Mutating a nanobody against a PRE_C2HC domain-containing protein

The target was a PRE_C2HC domain-containing protein, possibly a single domain of it, with this sequence: MRLVKKARKSHPMFKLLPIRLRPGGVNLDQFLFESELSEAELEEYGFQFEDVSDEIGPARACLICADKNRYFILQLRPKMPEVRLHVWGVTTVDIAEQIDQFAAATGFKAEKISYRIDQRYVG

The site lay across several strands and their neighbouring loops, which displayed aromatic, acidic and basic side chains.

The binder began as this nanobody: QVQLQESGGGLVQPGGSLRLSCAASGDLGYILSVGWYRQAPGHQRELVAVKTGSGREKYTESVKGRFTISRDNARKMVYLQMNSLKPEDTAVYYCNAELIRRIGGRDREGDYWGQGTQVTVSS

Computed backbone of the complex, before any changes:
């Protein structure tokens, strides 16, 4: 139960969904970007994280649905000493388009993006 | 197949210095972080130093000011410069990399480790 209010922001253009209610057939296996945020900054966006675990270990995750049924998973791992947000989308939509959709839906500031997968050499 | 191989460990007197190296090979994909961990007999493996893709560095308190992590991206090398060594620094040191690799058209996050190199600080 969180009492942090976002009363001064416009209505966010996304819904929070429980992780277990991820729609079938939607594979959120495209890494989009990493951001380094403080907890205070993260809380201002209205994301709510659940404890989860996968083959790498424990993590905190947040599932959102934006306009046009566009889904994203936001992820934090406690292994790192800094808050590092990882944002994941679908493999079937252009990466830059998804990042723009995420930013539009959430108000996420582009200058907070540390790494974009489409703008870095991989390998 | 990602491989990490440490080198540079050995026996050193208190107050001495060592430089650990970690050579990475294989298809690394996108590097989220590199780091060094250590494990002494009877203790859990603990973080020593981590460097994120954005260049942010974090160190465990007991090594701050004495140890420095660095990367050479062109050579796929990670280093740990250890100065002013103390007997309590005696441990096996492990190189770590957090990667995003594309496997079967999907991005997969993974944690990769070397075999370790022994550092012994003793008179």
């Amino acid at each position: 139960m969180r009492l942090v209010k976002k009363a001064r922001k416009s209505h966010p253009m996304f819904k929070l969904l429980p992780i277990r209610l991820r729609p079938g057939g939607v594979n959120l296996d495209q890494f989009l970007f990493e951001s380094e945020l403080s907890e205070a900054e993260l809380e201002e966006y209205g994301f709510q994280f659940e404890d989860v675990s996968d083959e790498i270990g424990p993590a905190r995750a947040c599932l959102i649905c934006a306009d046009k049924n566009r889904y994203f998973i936001l992820q934090l791992r406690p292994k790192m000493p800094e808050v590092r947000l990882h944002v994941w989308g679908v493999t079937t939509v252009d990466i830059a388009e998804q990042i723009d959709q995420f930013a539009a839906a959430t108000g996420f500031k582009a200058e907070k993006i540390s790494y974009r997968i489409d703008q870095r050499y991989v390998g | 197949q990602v491989q990490l191989q440490e080198s540079g460990g050995g026996l050193v007197q208190p107050g001495g210095s060592l430089r650990l190296s970690c050579a990475a090979s294989g298809d690394l994909g996108y590097i989220l972080s590199v780091g060094w961990y250590r494990q002494a007999p009877g203790h859990q493996r603990e973080l020593v130093a981590v460097k994120t893709g954005s260049g942010r560095e974090k160190y465990t308190e007991s090594v701050k000011g004495r140890f420095t992590i660095s990367r050479d991206n062109a050579r796929k090398m990670v280093y740990l410069q250890m100065n002013s060594l103390k007997p309590e620094d005696t441990a096996v040191y492990y190189c770590n990399a957090e990667l995003i690799r594309r496997i079967g058209g999907r991005d997969r996050e993974g944690d990769y480790w070397g075999q370790g190199t022994q550092v012994t600080v003793s008179s």

Residues are numbered sequentially along each chain, not by an antibody scheme. Every structure and every effect on binding was a computational prediction, and none was measured. Each mutant was made from, and compared with, the best design so far, called the current lead.

1. The D107N mutation altered a CDR3 aspartate that hydrogen-bonded to target D29, Q30 and F31 and rested against F31 and W88. Predicted affinity decreased sharply. The asparagine only grazed target D29, Q30 and W88, suggesting that a neutral amide could not replace the carboxylate in this network, despite its similar size.

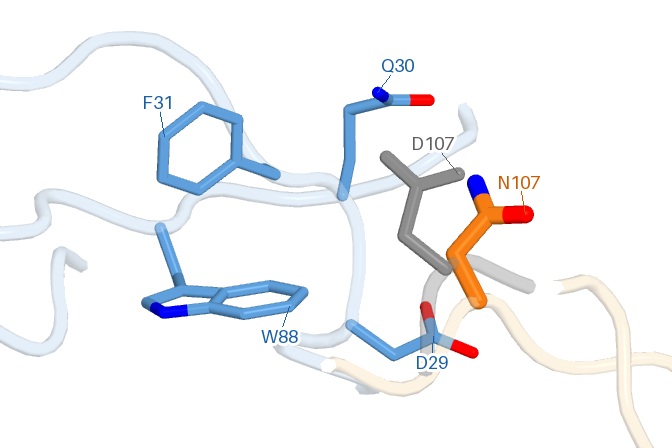
D107N is shown near target D29, Q30, F31 and W88, with the old side chain gray, the new one orange and target residues blue. Each close-up shows one of several predicted models, with close polar atoms joined by dashes; the description keeps to bonds found in a majority of the models.

2. I31N changed a CDR1 residue that brushed target Y115, while E109I replaced a CDR3 glutamate that formed a salt bridge with target R77, hydrogen-bonded to Q75 and lay against I56 and W88. The mutant greatly underperformed in silico. It could not be placed reliably on the target, so its contacts offered no explanation, and either mutation could have been responsible.

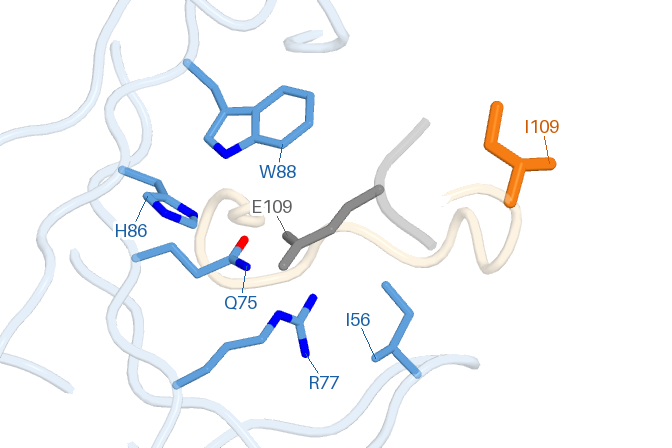
E109I is superimposed on the earlier pose beside target I56, Q75, R77, H86 and W88.

3. G29N and V50P replaced a CDR1 glycine in light contact with target V122 and a CDR2 valine that leaned on target M80. The pair was predicted to be strongly deleterious, and no dependable binding mode emerged. Losing glycine and gaining proline both restrict the backbone, so either may have distorted the binder.

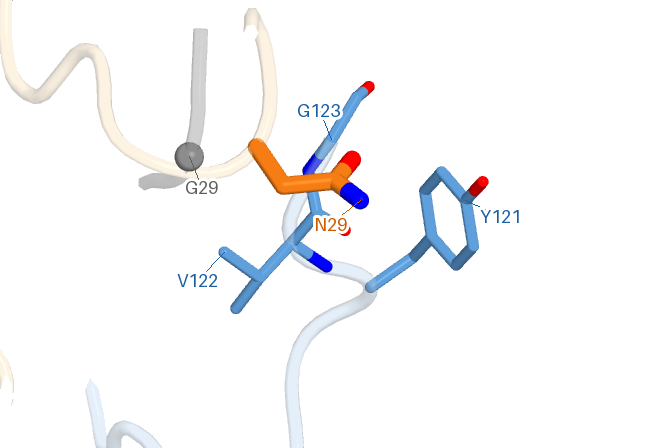
G29N is overlaid on the earlier pose near target Y121, V122 and G123.

4. R102P and E109Y both fell in CDR3, where R102 hydrogen-bonded to target Q30 and E109 met target I56, Q75, R77 and W88. This mutant outperformed the starting design in silico and became the current lead. P102 made no persistent contact, while Y109 packed against target I56, R77 and W88 without the former salt bridge or hydrogen bond. A broad ring plausibly suited this patch, although this comparison alone could not separate the two mutations.

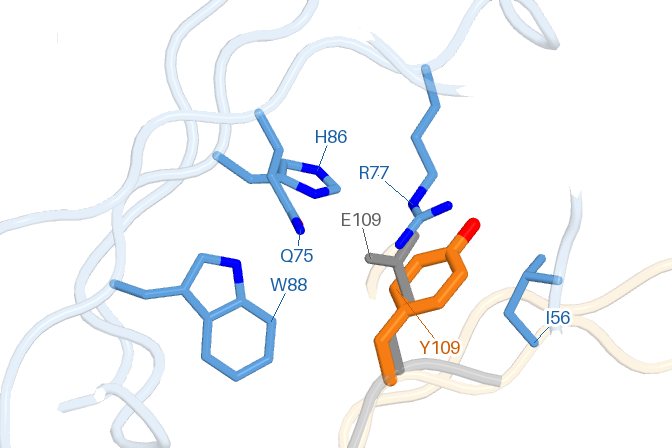
E109Y is shown among target I56, Q75, R77, H86 and W88.

5. T52R replaced a CDR2 threonine that, in the current lead, scarcely reached target E34 and E36. Predicted affinity increased, and the mutation was carried forward. R52 formed salt bridges with target E34, E36 and E82 and lay against E36 and R84. Its long, positive side chain apparently gained enough from the acidic cluster to offset the like charge of R84.

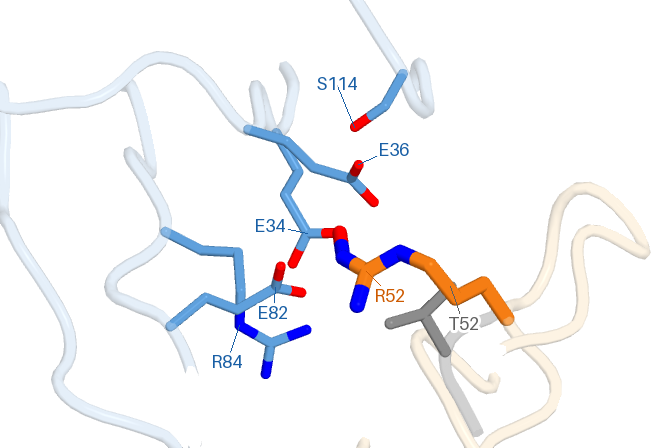
T52R is shown with target E34, E36, E82, R84 and S114.

6. G53L added a side chain at the next CDR2 position, where glycine skimmed target Y115 and Y121. The mutant fell far behind the current lead in silico and had no trustworthy placement. Leucine may have been too bulky, or the loop may have needed a backbone shape that favors glycine.

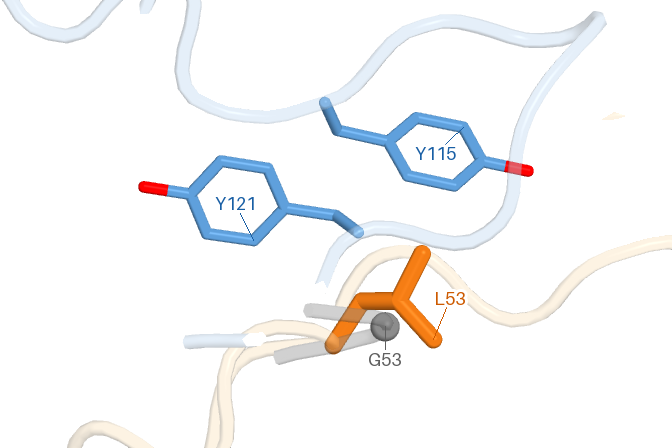
G53L is shown beside target Y115 and Y121.

7. Y30M and D111E changed a CDR1 tyrosine resting on target I117 and a CDR3 aspartate salt-bridged to target K79. Together they were predicted to be highly deleterious. M30 contacted target F31, Y115, I117 and R120, but E111 hardly met K79, and binder Y37 lost its hydrogen bond to the target M80 backbone. Disruption around K79 may have outweighed the broader packing, though neither mutation was tested alone.

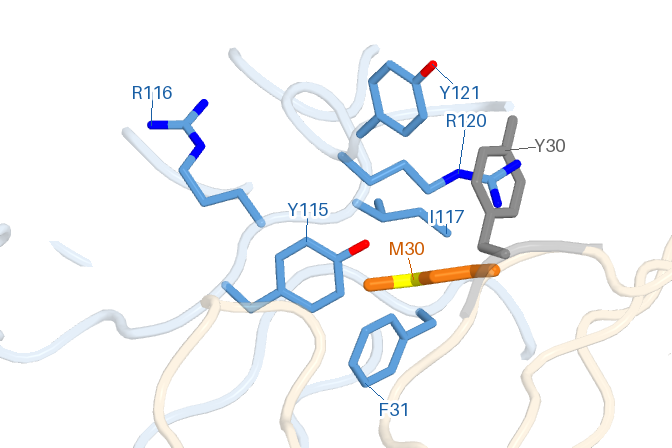
Y30M is shown with target F31, Y115, R116, I117, R120 and Y121.

8. Y109E restored the original glutamate in place of a tyrosine that now covered target I56, R77, H86 and W88. A large decrease in predicted affinity followed. E109 regained the salt bridge to R77 but did not pack against H86 or W88, and the binder shifted on the target. Because P102 remained, this reversal isolated the value of Y109 and suggested that aromatic packing mattered more here than charge pairing.

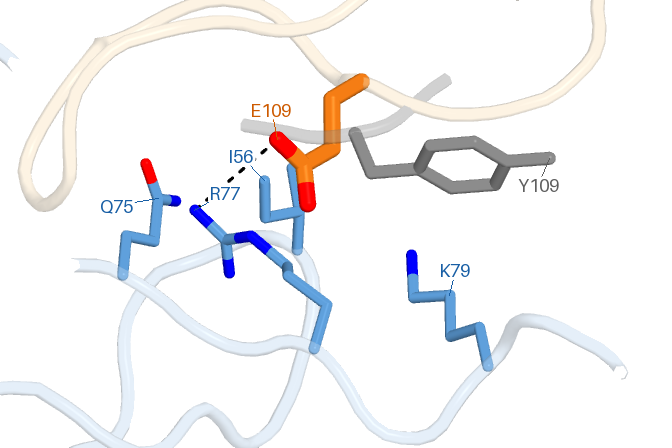
Y109E is shown near target I56, Q75, R77 and K79, with the old binder overlaid on the new pose.

9. N96D and D107E affected two CDR3 residues: N96 hydrogen-bonded to target K79, and D107 engaged target D29, Q30, F31 and W88. The mutant underperformed severely in silico, leaving its position on the target uncertain. The longer glutamate may have misaligned the hydrogen bonds at 107, but N96D could equally have contributed.

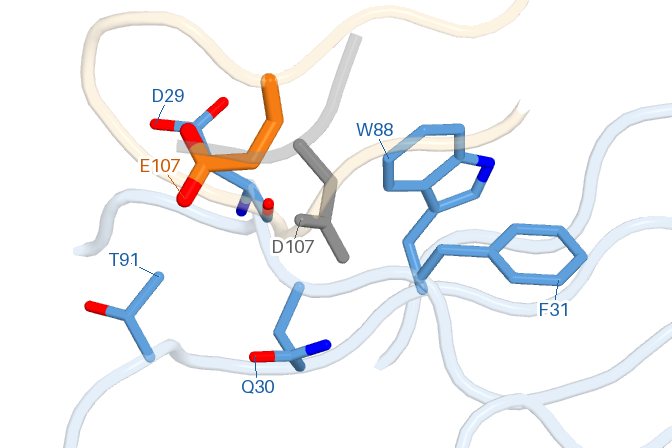
D107E is superimposed on the earlier pose with target D29, Q30, F31, W88 and T91.

10. I100E and R106Y replaced a CDR3 isoleucine nestled against target F31, W88 and I117 and an arginine salt-bridged to target D29. Predicted affinity dropped steeply, and no reliable complex was obtained. Placing a charge on a hydrophobic patch and removing a charge pair were both plausible causes.

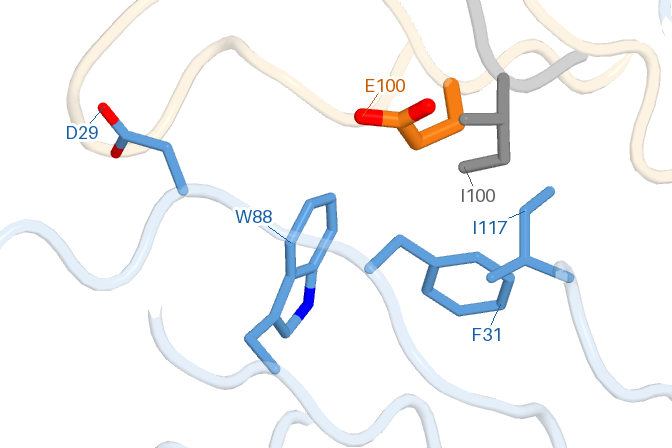
I100E is shown near target D29, F31, W88 and I117.

11. R52H exchanged the arginine that bridged target E34, E36 and E82, while N96D again changed the hydrogen-bond partner of target K79. The combination was predicted to be very deleterious, with no well-defined binding mode. Histidine, shorter and mostly neutral, would probably serve the acidic cluster poorly. However, both mutants containing N96D fared badly, so the loss could not be assigned to R52H.

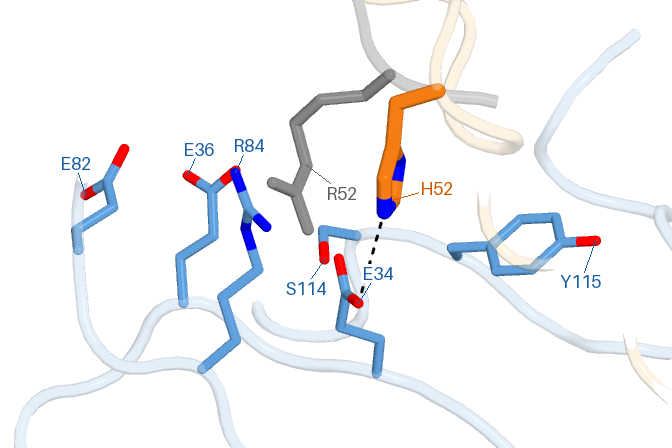
R52H is shown with target E34, E36, E82, R84, S114 and Y115.

12. Y30D and D111G revisited the binder tyrosine on target I117 and the aspartate paired with target K79. This mutant underperformed the current lead in silico. D30 still touched I117, but G111 only brushed target M80, and binder N96 lost its hydrogen bond to K79. Weaker engagement of that lysine was a likely cause, although the new charge at 30 may also have mattered.

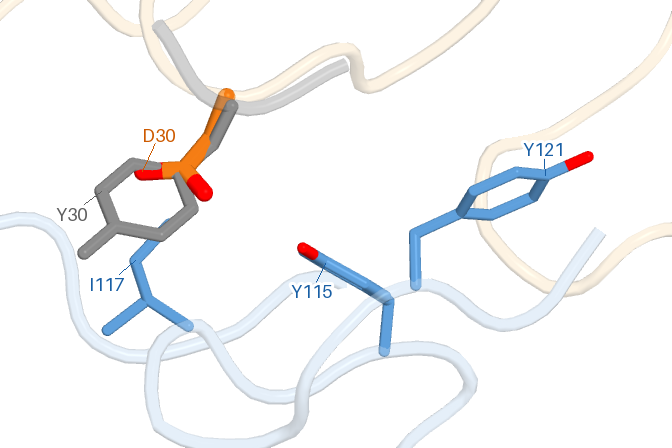
Y30D is shown beside target Y115, I117 and Y121.

13. L32F enlarged a CDR1 leucine that sat against target F31 and Y115. Predicted affinity decreased greatly, and the binder's placement became unreliable. Although phenylalanine is also hydrophobic, its rigid ring may not have fitted the available space.

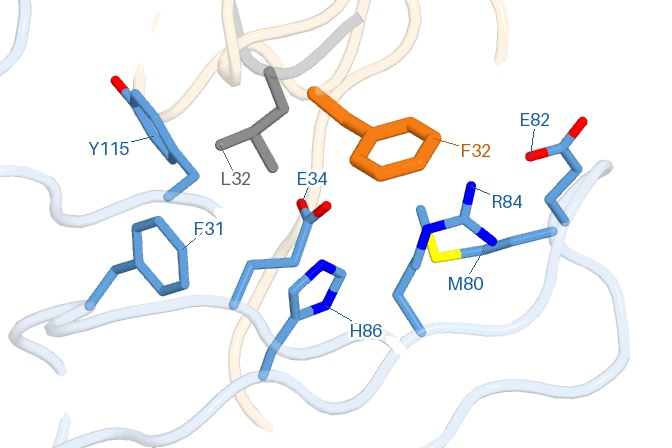
L32F is shown among target F31, E34, M80, E82, R84, H86 and Y115.

14. Y30N changed the tyrosine on target I117 once more, and G104R replaced a CDR3 glycine with no lasting target contact. The pair was predicted to be beneficial, and the mutant became the current lead. N30 kept the contact with I117, while R104 found no stable partner. The contacts did not explain the gain, and neither mutation could be credited individually.

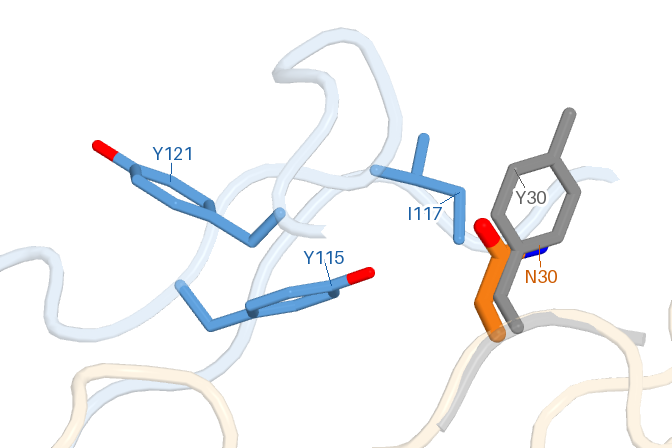
Y30N is shown beside target Y115, I117 and Y121.

15. R52T reverted the arginine paired with target E34, E36 and E82, and E98L replaced a CDR3 glutamate that touched target K79 and formed a salt bridge with R84. Predicted affinity decreased. T52 only grazed target E36 and R84, L98 lay loosely by I56 and M80, and binder Y37 and N96 lost contacts with K79. New hydrogen bonds from binder S33 to target R84 and from the Y109 backbone to target E55 apparently did not compensate for the salt bridges lost at both positions.

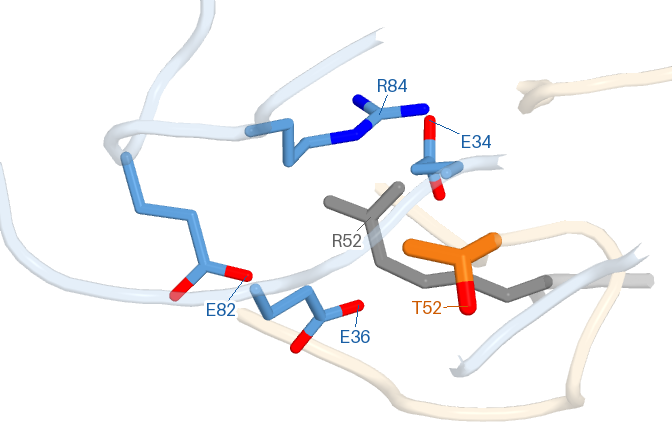
R52T is shown with target E34, E36, E82 and R84.

16. L32S substituted a small polar residue for the leucine against target F31 and Y115. It was predicted to be strongly deleterious. S32 hydrogen-bonded to target E34 but gave up the packing against both rings. Taken with L32F, this suggested that the position needed both hydrophobicity and a suitable size.

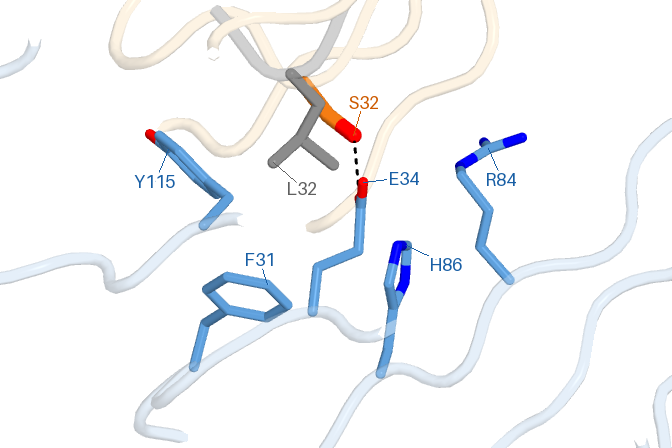
L32S is shown near target F31, E34, R84, H86 and Y115.

The best design overall was mutant 14, which carried Y30N, T52R, R102P, G104R and E109Y. It far outperformed the starting nanobody in silico, and its interface was modelled with confidence.

Its sequence was: QVQLQESGGGLVQPGGSLRLSCAASGDLGNILSVGWYRQAPGHQRELVAVKRGSGREKYTESVKGRFTISRDNARKMVYLQMNSLKPEDTAVYYCNAELIRPIRGRDRYGDYWGQGTQVTVSS

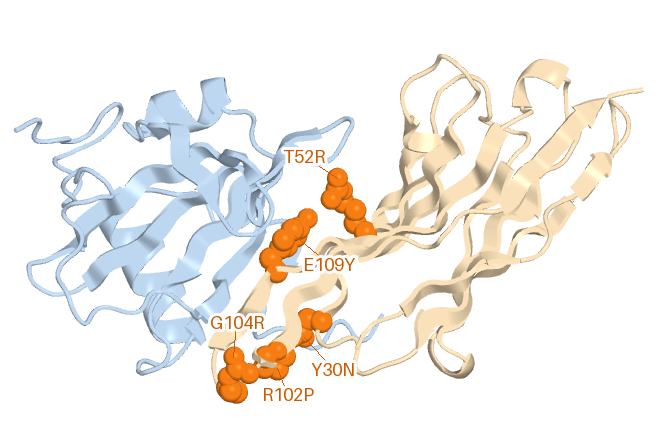
The whole final complex is shown with the target pale blue, the binder pale orange and the side chains that differ from the start as orange spheres.

For this target, the predictions favored a binder that covered the aromatic surface and paired with the surrounding charges. Single mutations gave the clearest evidence. They supported a long positive side chain at binder position 52 for target E34, E36 and E82, and an aromatic ring at 109 for target I56, R77, H86 and W88. They also supported leucine at 32 against target F31 and Y115, and aspartate at 107 along target D29 to F31.

Paired mutations gave weaker grounds for keeping binder I100 on the hydrophobic patch, R106 beside target D29, E98 beside target R84, and N96 and D111 around target K79. Position 30 did not require a ring. The predictions argued against enlarging or shrinking L32, neutralizing D107, adding bulk at G53, or trading the packing of Y109 for a salt bridge.